Our target is the bacterial UPF0225 protein A9404_11285. The site is a surface of strands bearing aromatic and aliphatic side chains, bordered by a helix and by loops with several acidic residues.

Here is the target: MAESLCPCGSGKAYAACCGRFIDAGALPETAEQLMRSRYTAFTQAHAPYLLDTWHERTRPAQLDLDEGEPVKWLGLRIDKVAAGGAADTHGEVCFLARWRVGGGKAQRLQECSRFERVDGRWFYVDGDIGA

And here is our starting minibinder, 91 residues long: MSEVERRLKERMNELLEDYGIELSDSQFYDVLEGMRVFLIFQPGLSSNSEKQLDFLENGKDPRKKRRFKKIMLYTLKQNGYIDHFSDDDDQ

Modelled complex:
């Protein structure tokens, strides 16, 4: 049987999808690849990857991923991609992520995230929640 | 409810005053729980109550306070406590 499917919902095995960036050190070539890998890193509580891929201008001093009850991630859907291709320096990815804490209600995070390429690397900048 | 949580609730109620909202203790905890993931995505915001209190009492960045308020309102809407809120606070 193939490896576990990637949490990002691409339909590919994790090792052939986001694992390339998170574990194997390859650099995402597109904003969408970065966005999917950051979602997957959230499912892993992988703070180092999230901080390393956050634009310096907007990067938080720390991430509190381990506080409280564990988050159960329920899925990711990409709704729109604007620019962010291999030849671009800016990109936007709008998505819906679903999650739950403990036995609580399923929650939704909708965001249009902005990305910038700096010295050949894509970084998450910020986004509009509820878009 | 701890002293930190009591003060945090008070600061949160101040942000919600223009909507006529005063959180019950139950609503306060629902809002805190529902905001956890949103806050992780927001630069300079935390899901830790002591850091949230410090931020709301001592923070100087009105953009961050507006984003915190928007996340509270979105969470209240998702829990069915309100029907609508303005979402043009990204300035």
């Amino acid at each position: 049987m193939a490896e576990s499917l990637c949490p990002c919902g691409s339909g590919k095995a994790y090792a052939a999808c986001c694992g390339r960036f998170i574990d194997a050190g390859a650099l995402p070539e597109t904003a969408e690849q970065l966005m999917r890998s950051r979602y997957t890193a959230f499912t892993q509580a992988h703070a180092p990857y999230l901080l390393d891929t956050w634009h310096e201008r907007t990067r938080p001093a720390q991430l509190d991923l381990d506080e409280g009850e564990p988050v159960k991630w329920l899925g990711l859907r990409i709704d729109k991609v604007a620019a962010g291709g291999a030849a671009d320096t800016h990109g936007e990815v709008c998505f819906l992520a679903r999650w739950r804490v403990g036995g609580g209600k399923a929650q939704r995070l909708q965001e249009c995230s902005r990305f910038e390429r700096v010295d050949g690397r894509w970084f998450y900048v910020d986004g509009d929640i509820g878009a | 409810m701890s002293e930190v949580e009591r003060r945090l609730k008070e600061r949160m109620n101040e942000l919600l005053e223009d909507y006529g909202i005063e959180l019950s203790d139950s609503q306060f905890y629902d809002v805190l729980e529902g905001m956890r993931v949103f806050l992780i995505f927001q630069p300079g915001l935390s899901s830790n109550s002591e850091k949230q209190l410090d931020f709301l009492e001592n923070g100087k960045d009105p953009r961050k306070k507006r984003r915190f308020k928007k996340i509270m309102l979105y969470t209240l809407k998702q829990n069915g406590y309100i029907d609508h809120f303005s979402d043009d606070d990204d300035q």

At the outset, the binder's second helix lays V37, F38 and F41 against a target patch that includes F42, W73, W99 and L109. Its fourth helix runs past target R108 and I129.

Every structure and outcome we discuss is a computer prediction, and none is measured. We compare each design with the parent sequence, the best up to that point, and carry its mutations forward only if it ranks higher.

## Design 1: V37R, D90A

With V37R and D90A, the design ranks lower, and no reliable complex emerges. Binder V37 sits among target V71, W73, W99 and L109, while D90 has no lasting contact. The likely problem is a charge forced into a hydrophobic patch.

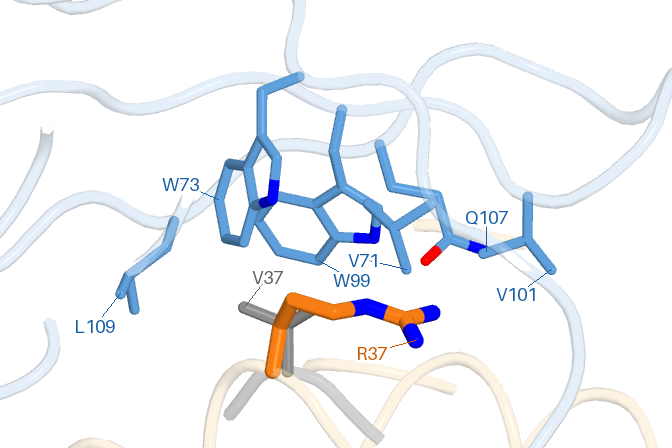
V37R near target V71, W73, W99 and L109, with the old side chain gray, the new one orange and target residues blue. Only one of the repeated predictions is pictured each time, with dashes for its possible hydrogen bonds; some don't hold up in repeat predictions, and the text doesn't count them.

## Design 2: G34F, R67G, Q78E

G34F, R67G and Q78E together are predicted to be neutral. The new ring rests on target W99, and binder position 78 exchanges a hydrogen bond to target R108's backbone for a salt bridge. Position 67 stays unengaged, and binder I71 leaves target I129, so gains and losses may cancel.

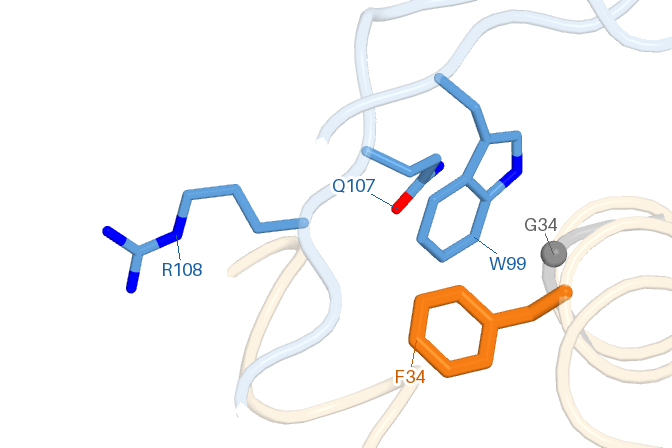
G34F beside target W99, Q107 and R108.

## Design 3: E33R, F41M, R67K

Next come E33R, F41M and R67K, and the modelled interaction gets stronger. Binder R33 forms a salt bridge with target E69, M41 keeps the phenylalanine's contacts with target F42 and L109, and K67 finds no steady partner. Charge pairing and a more flexible side chain could both help, but we cannot separate them here. All three enter the parent sequence.

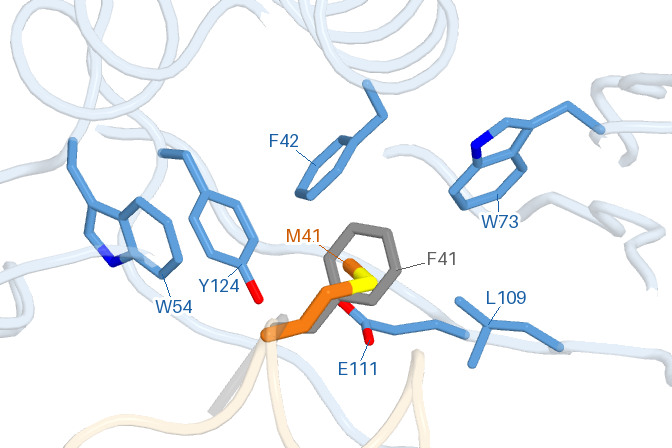
F41M among target F42, W73 and L109.

## Design 4: V37A, Q42R, Q78L

The combination of V37A, Q42R and Q78L underperforms in silico. Binder A37 still meets target W73 and W99, and R42 bonds to the backbone of target G127. However, alanine offers less surface, and leucine cannot keep glutamine's hydrogen bond to target R108. Either might be costly.

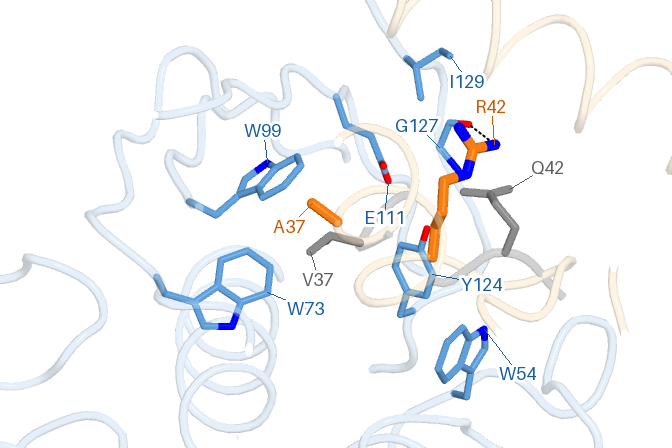
Q42R and V37A near target W73, W99 and G127, with the old binder laid onto the new pose.

## Design 5: R33E, V37A, F38I

R33E, V37A and F38I leave the ranking about where it was. The salt bridge to target E69 goes, as do binder Q78's contacts. Meanwhile, binder I38 holds on to target W99 and L109, and M41 reaches target W73 and F95, perhaps compensating.

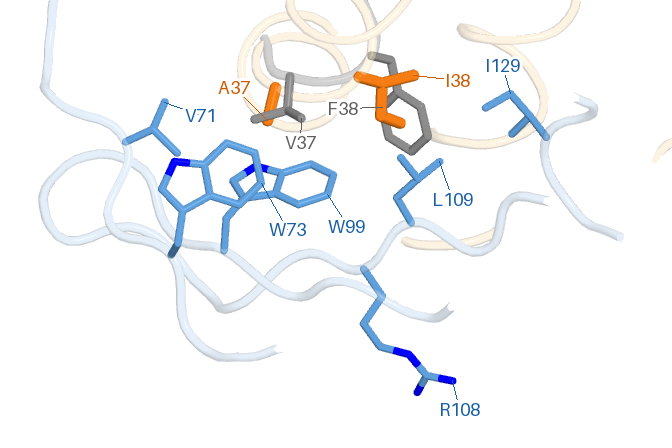
V37A and F38I against target W73, W99 and L109.

## Design 6: S46H, Q78K

Pairing S46H with Q78K is predicted to weaken binding. In a binder loop, histidine loses serine's hydrogen bond to target D64. In the fourth helix, lysine abandons target Q107 and R108, possibly repelled by the arginine.

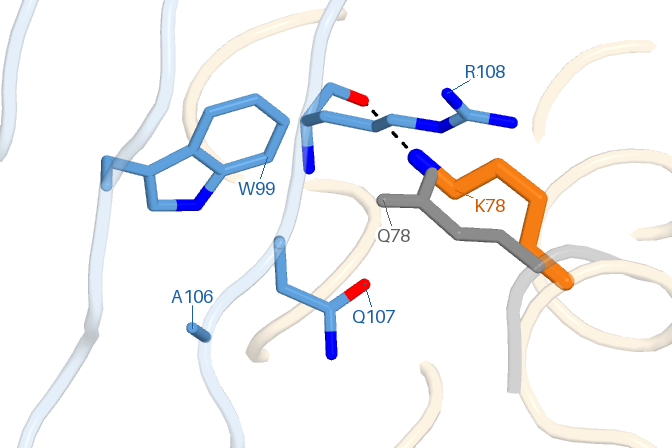
Q78K near target Q107 and R108.

## Design 7: R36Y

R36Y alone is predicted to be deleterious. Binder R36 donates hydrogen bonds to the backbone of target E67 and E69. Tyrosine bonds to the backbone of target L65 instead, suggesting that a hydroxyl cannot match arginine's broad, positive head on this acidic loop.

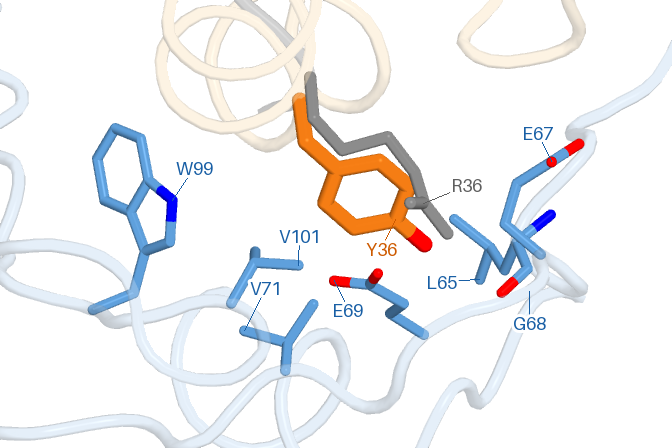
R36Y beside target L65, E67 and E69.

## Design 8: R36K, I40R, K70R

With R36K, I40R and K70R, the modelled interaction gets weaker. Binder K36 keeps the bond to target E69 but loses E67, while R40 and R70 reach the backbone of target D64 and I129, respectively. Charge alone may be insufficient at position 36, though the other mutations cloud that reading.

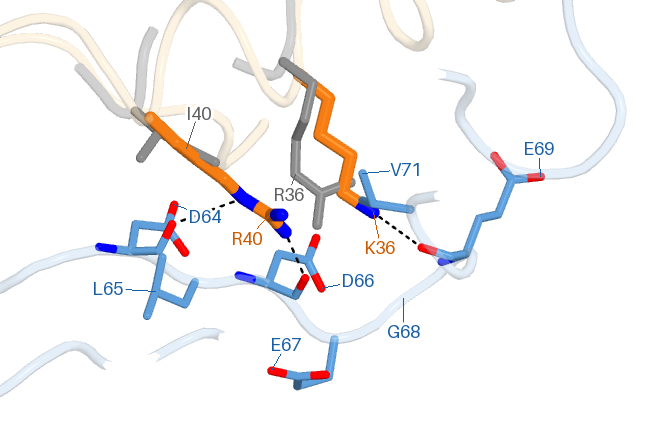
R36K and I40R along target D64, L65, E67 and E69.

## Design 9: P43M, K77F

A design carrying P43M and K77F ranks higher. The mutated residues hardly explain why: binder M43 gives up proline's contact with target T58 and only grazes W54 and P60, and F77 has no stable partner. The effect may be indirect, since binder G34, M41 and Q42 gain contacts with target Q107, W73 and E111, respectively. We keep both mutations.

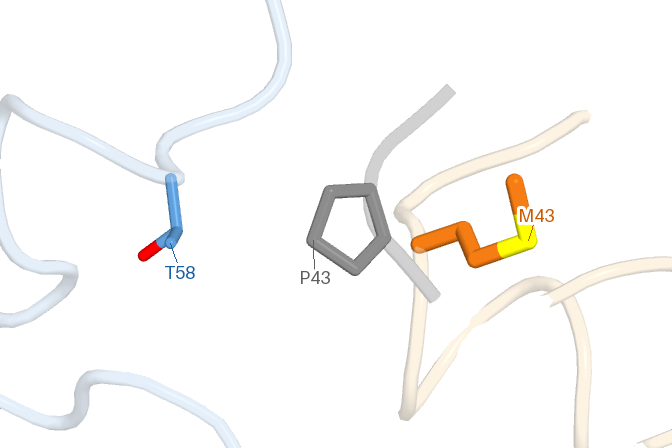
P43M beside target T58.

## Design 10: K67Y, D87Y

Introducing K67Y and D87Y is predicted to weaken binding. Binder Y67 leans on target I129 but forfeits lysine's hydrogen bond to the G127 backbone. Binder position 87 loses touch with target D128, and any relief from separating those acids is apparently outweighed.

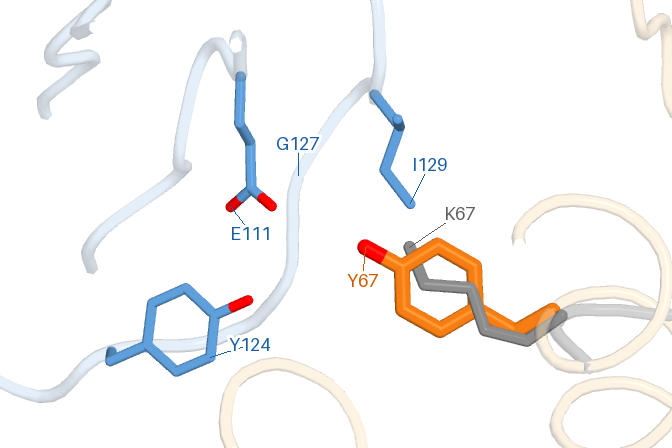
K67Y near target G127 and I129.

## Design 11: R36P, N48L, K70E

R36P, N48L and K70E together underperform in silico. Proline loses all of arginine's hold on target E67, G68 and E69, and may distort the binder's second helix. Binder L48 rests against target E67 and E70 only brushes target I129, leaving proline our main suspect.

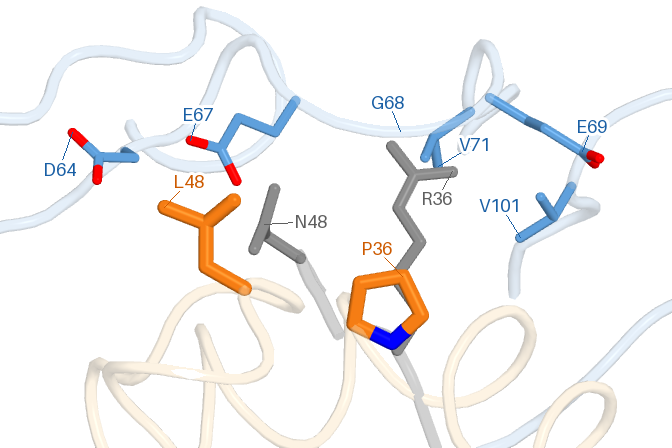
R36P and N48L near target E67, G68 and E69.

## Design 12: V37I, M41L

Now take V37I and M41L: this design ranks lower. Binder position 37 loses target V71, and position 41 loses target W73. Both side chains remain hydrophobic, so shape probably matters here too.

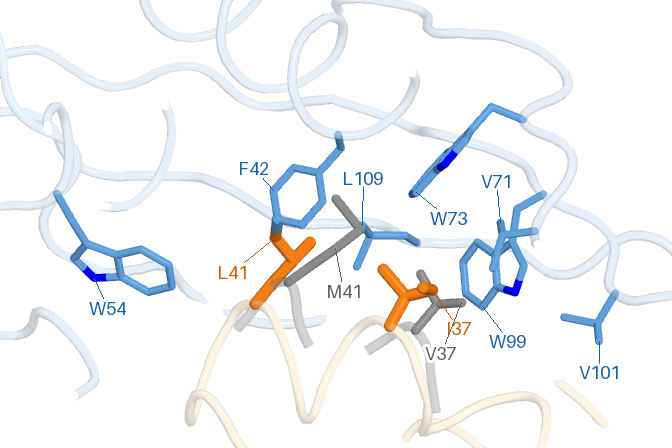
M41L and V37I among target F42, V71, W73 and W99.

## Design 13: I71L, Y74H

I71L with Y74H is predicted to be deleterious. Binder L71 settles against target I129, but H74 loses tyrosine's contacts with target L109 and G130 and its bond to the Q110 backbone. The smaller ring may be unable to span that surface.

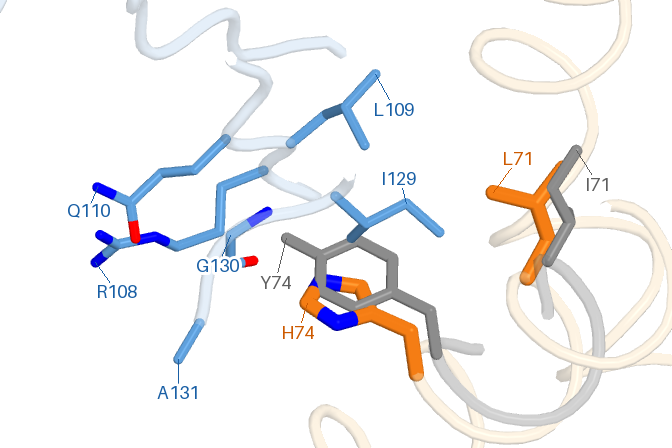
Y74H and I71L near target L109, Q110, I129 and G130.

## Design 14: F38Y, I71F

After F38Y and I71F, the modelled interaction is essentially unchanged. Binder Y38 gains a hydrogen bond to target R108's backbone but leaves W99, while F71 lies against target I129. This looks like an even trade.

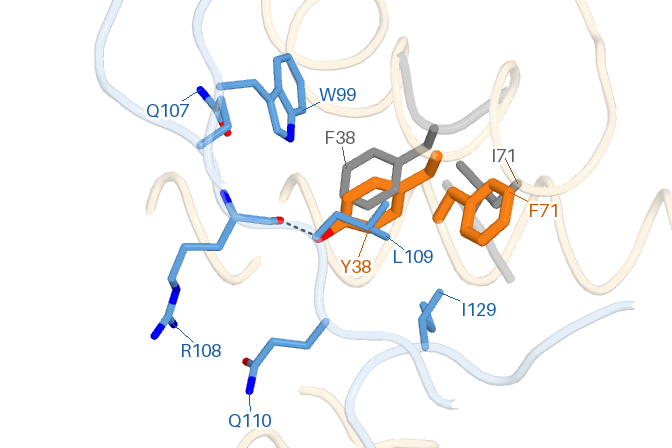
F38Y and I71F near target W99, R108 and I129.

## Design 15: M41R, K67L

The design with M41R and K67L underperforms in silico. Binder R41 gains a salt bridge to target E111 and a hydrogen bond to S113, but brings its charge near the target's own R38 and into hydrophobic surroundings. Binder L67 also loses the bond to target G127. These costs plausibly exceed the gains.

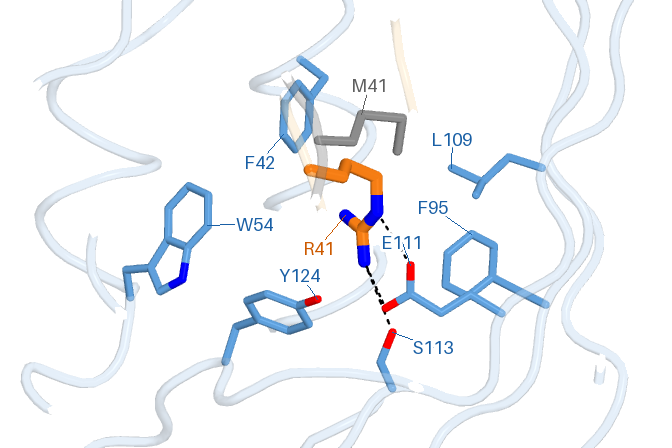
M41R among target F42, F95, E111 and S113.

## Design 16: F38I

On its own, F38I is predicted to strengthen binding by a wide margin. Binder I38 keeps target W99 and L109 and releases R108, while binder M41 gains target F95. A compact, branched side chain may let the helix seat better, although the contacts scarcely explain so large an effect. In design 5, the accompanying mutations or the different parent sequence may have masked it. We carry F38I forward.

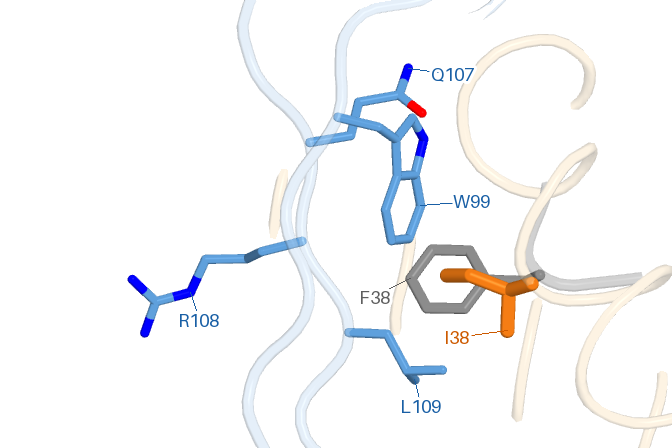
F38I beside target W99, R108 and L109.

## Design 17: I40L, Q42Y, M43E

The modelled interaction gets weaker with I40L, Q42Y and M43E. Binder L40 nestles against target L63 and L65, and E43 stays peripheral. Binder Y42 loses glutamine's hydrogen bond to target E111, and K67 and Q78 lose theirs to the target backbone. The added packing may not repay those losses.

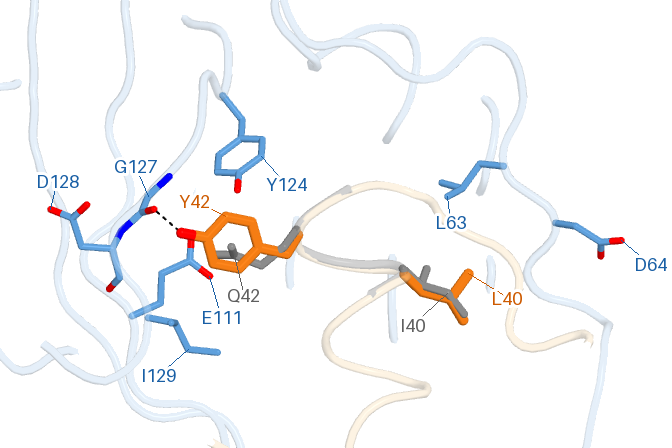
Q42Y and I40L near target L63, E111, G127 and I129.

## Design 18: R33E, D87N

R33E plus D87N is predicted to be neutral. Binder R33 only skims target E69 in this parent sequence, which may explain why reversing its charge is tolerated. Binder N87 removes a like charge beside target D128 and bonds to the I129 backbone, with no net gain for the pair.

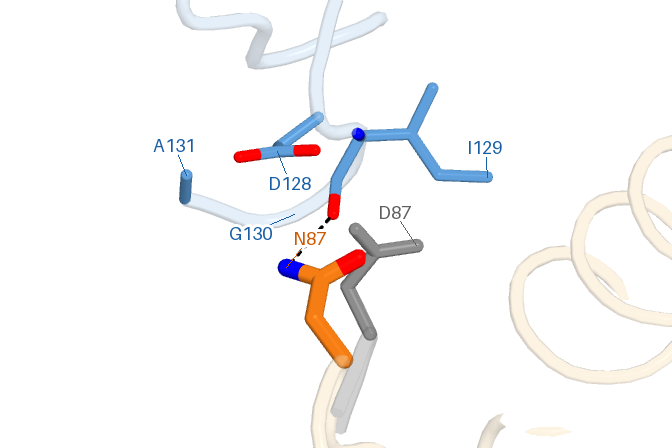
D87N beside target D128 and I129.

## The overall picture

Design 16 is our best, ranking far above the start. It carries E33R, F38I, F41M, P43M, R67K and K77F.

Its sequence is: MSEVERRLKERMNELLEDYGIELSDSQFYDVLRGMRVILIMQMGLSSNSEKQLDFLENGKDPRKKRKFKKIMLYTLFQNGYIDHFSDDDDQ

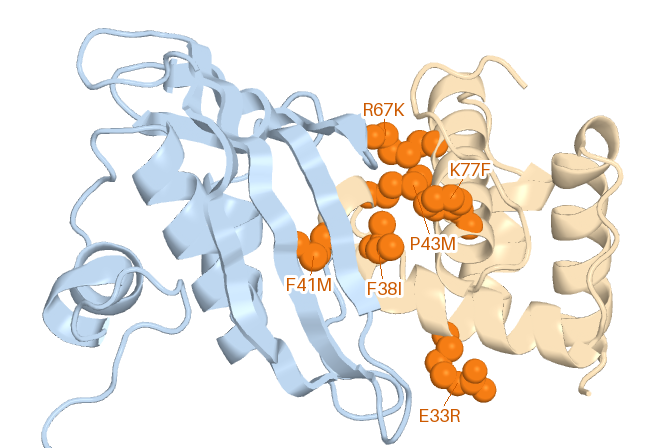
The whole final complex, with the target pale blue, the binder pale orange and side chains that differ from the start as orange spheres.

So what does this target want? The predictions favor a closely fitted hydrophobic face on the binder's second helix: valine at 37, isoleucine at 38 and flexible methionine at 41, covering target F42, V71, W73, F95, W99 and L109. Of these, only isoleucine is supported by a mutation made alone.

Around that face, they favor hydrogen bonds, especially to the target backbone. Binder R36 holds target E67 and E69, Q42 reaches target E111 and G127, and K67 also meets G127. Binder Y74 and Q78 engage the target strand around R108, with the tyrosine ring adding packing. Binder positions 33 and 87 appear more forgiving.

The predictions argue against replacing R36, putting arginine at 37 or 41, shrinking the ring at 74, or trading those hydrogen bonds for bulk, though most of these warnings come from combined mutations. Within the hydrophobic face, even similar side chains should not be assumed interchangeable.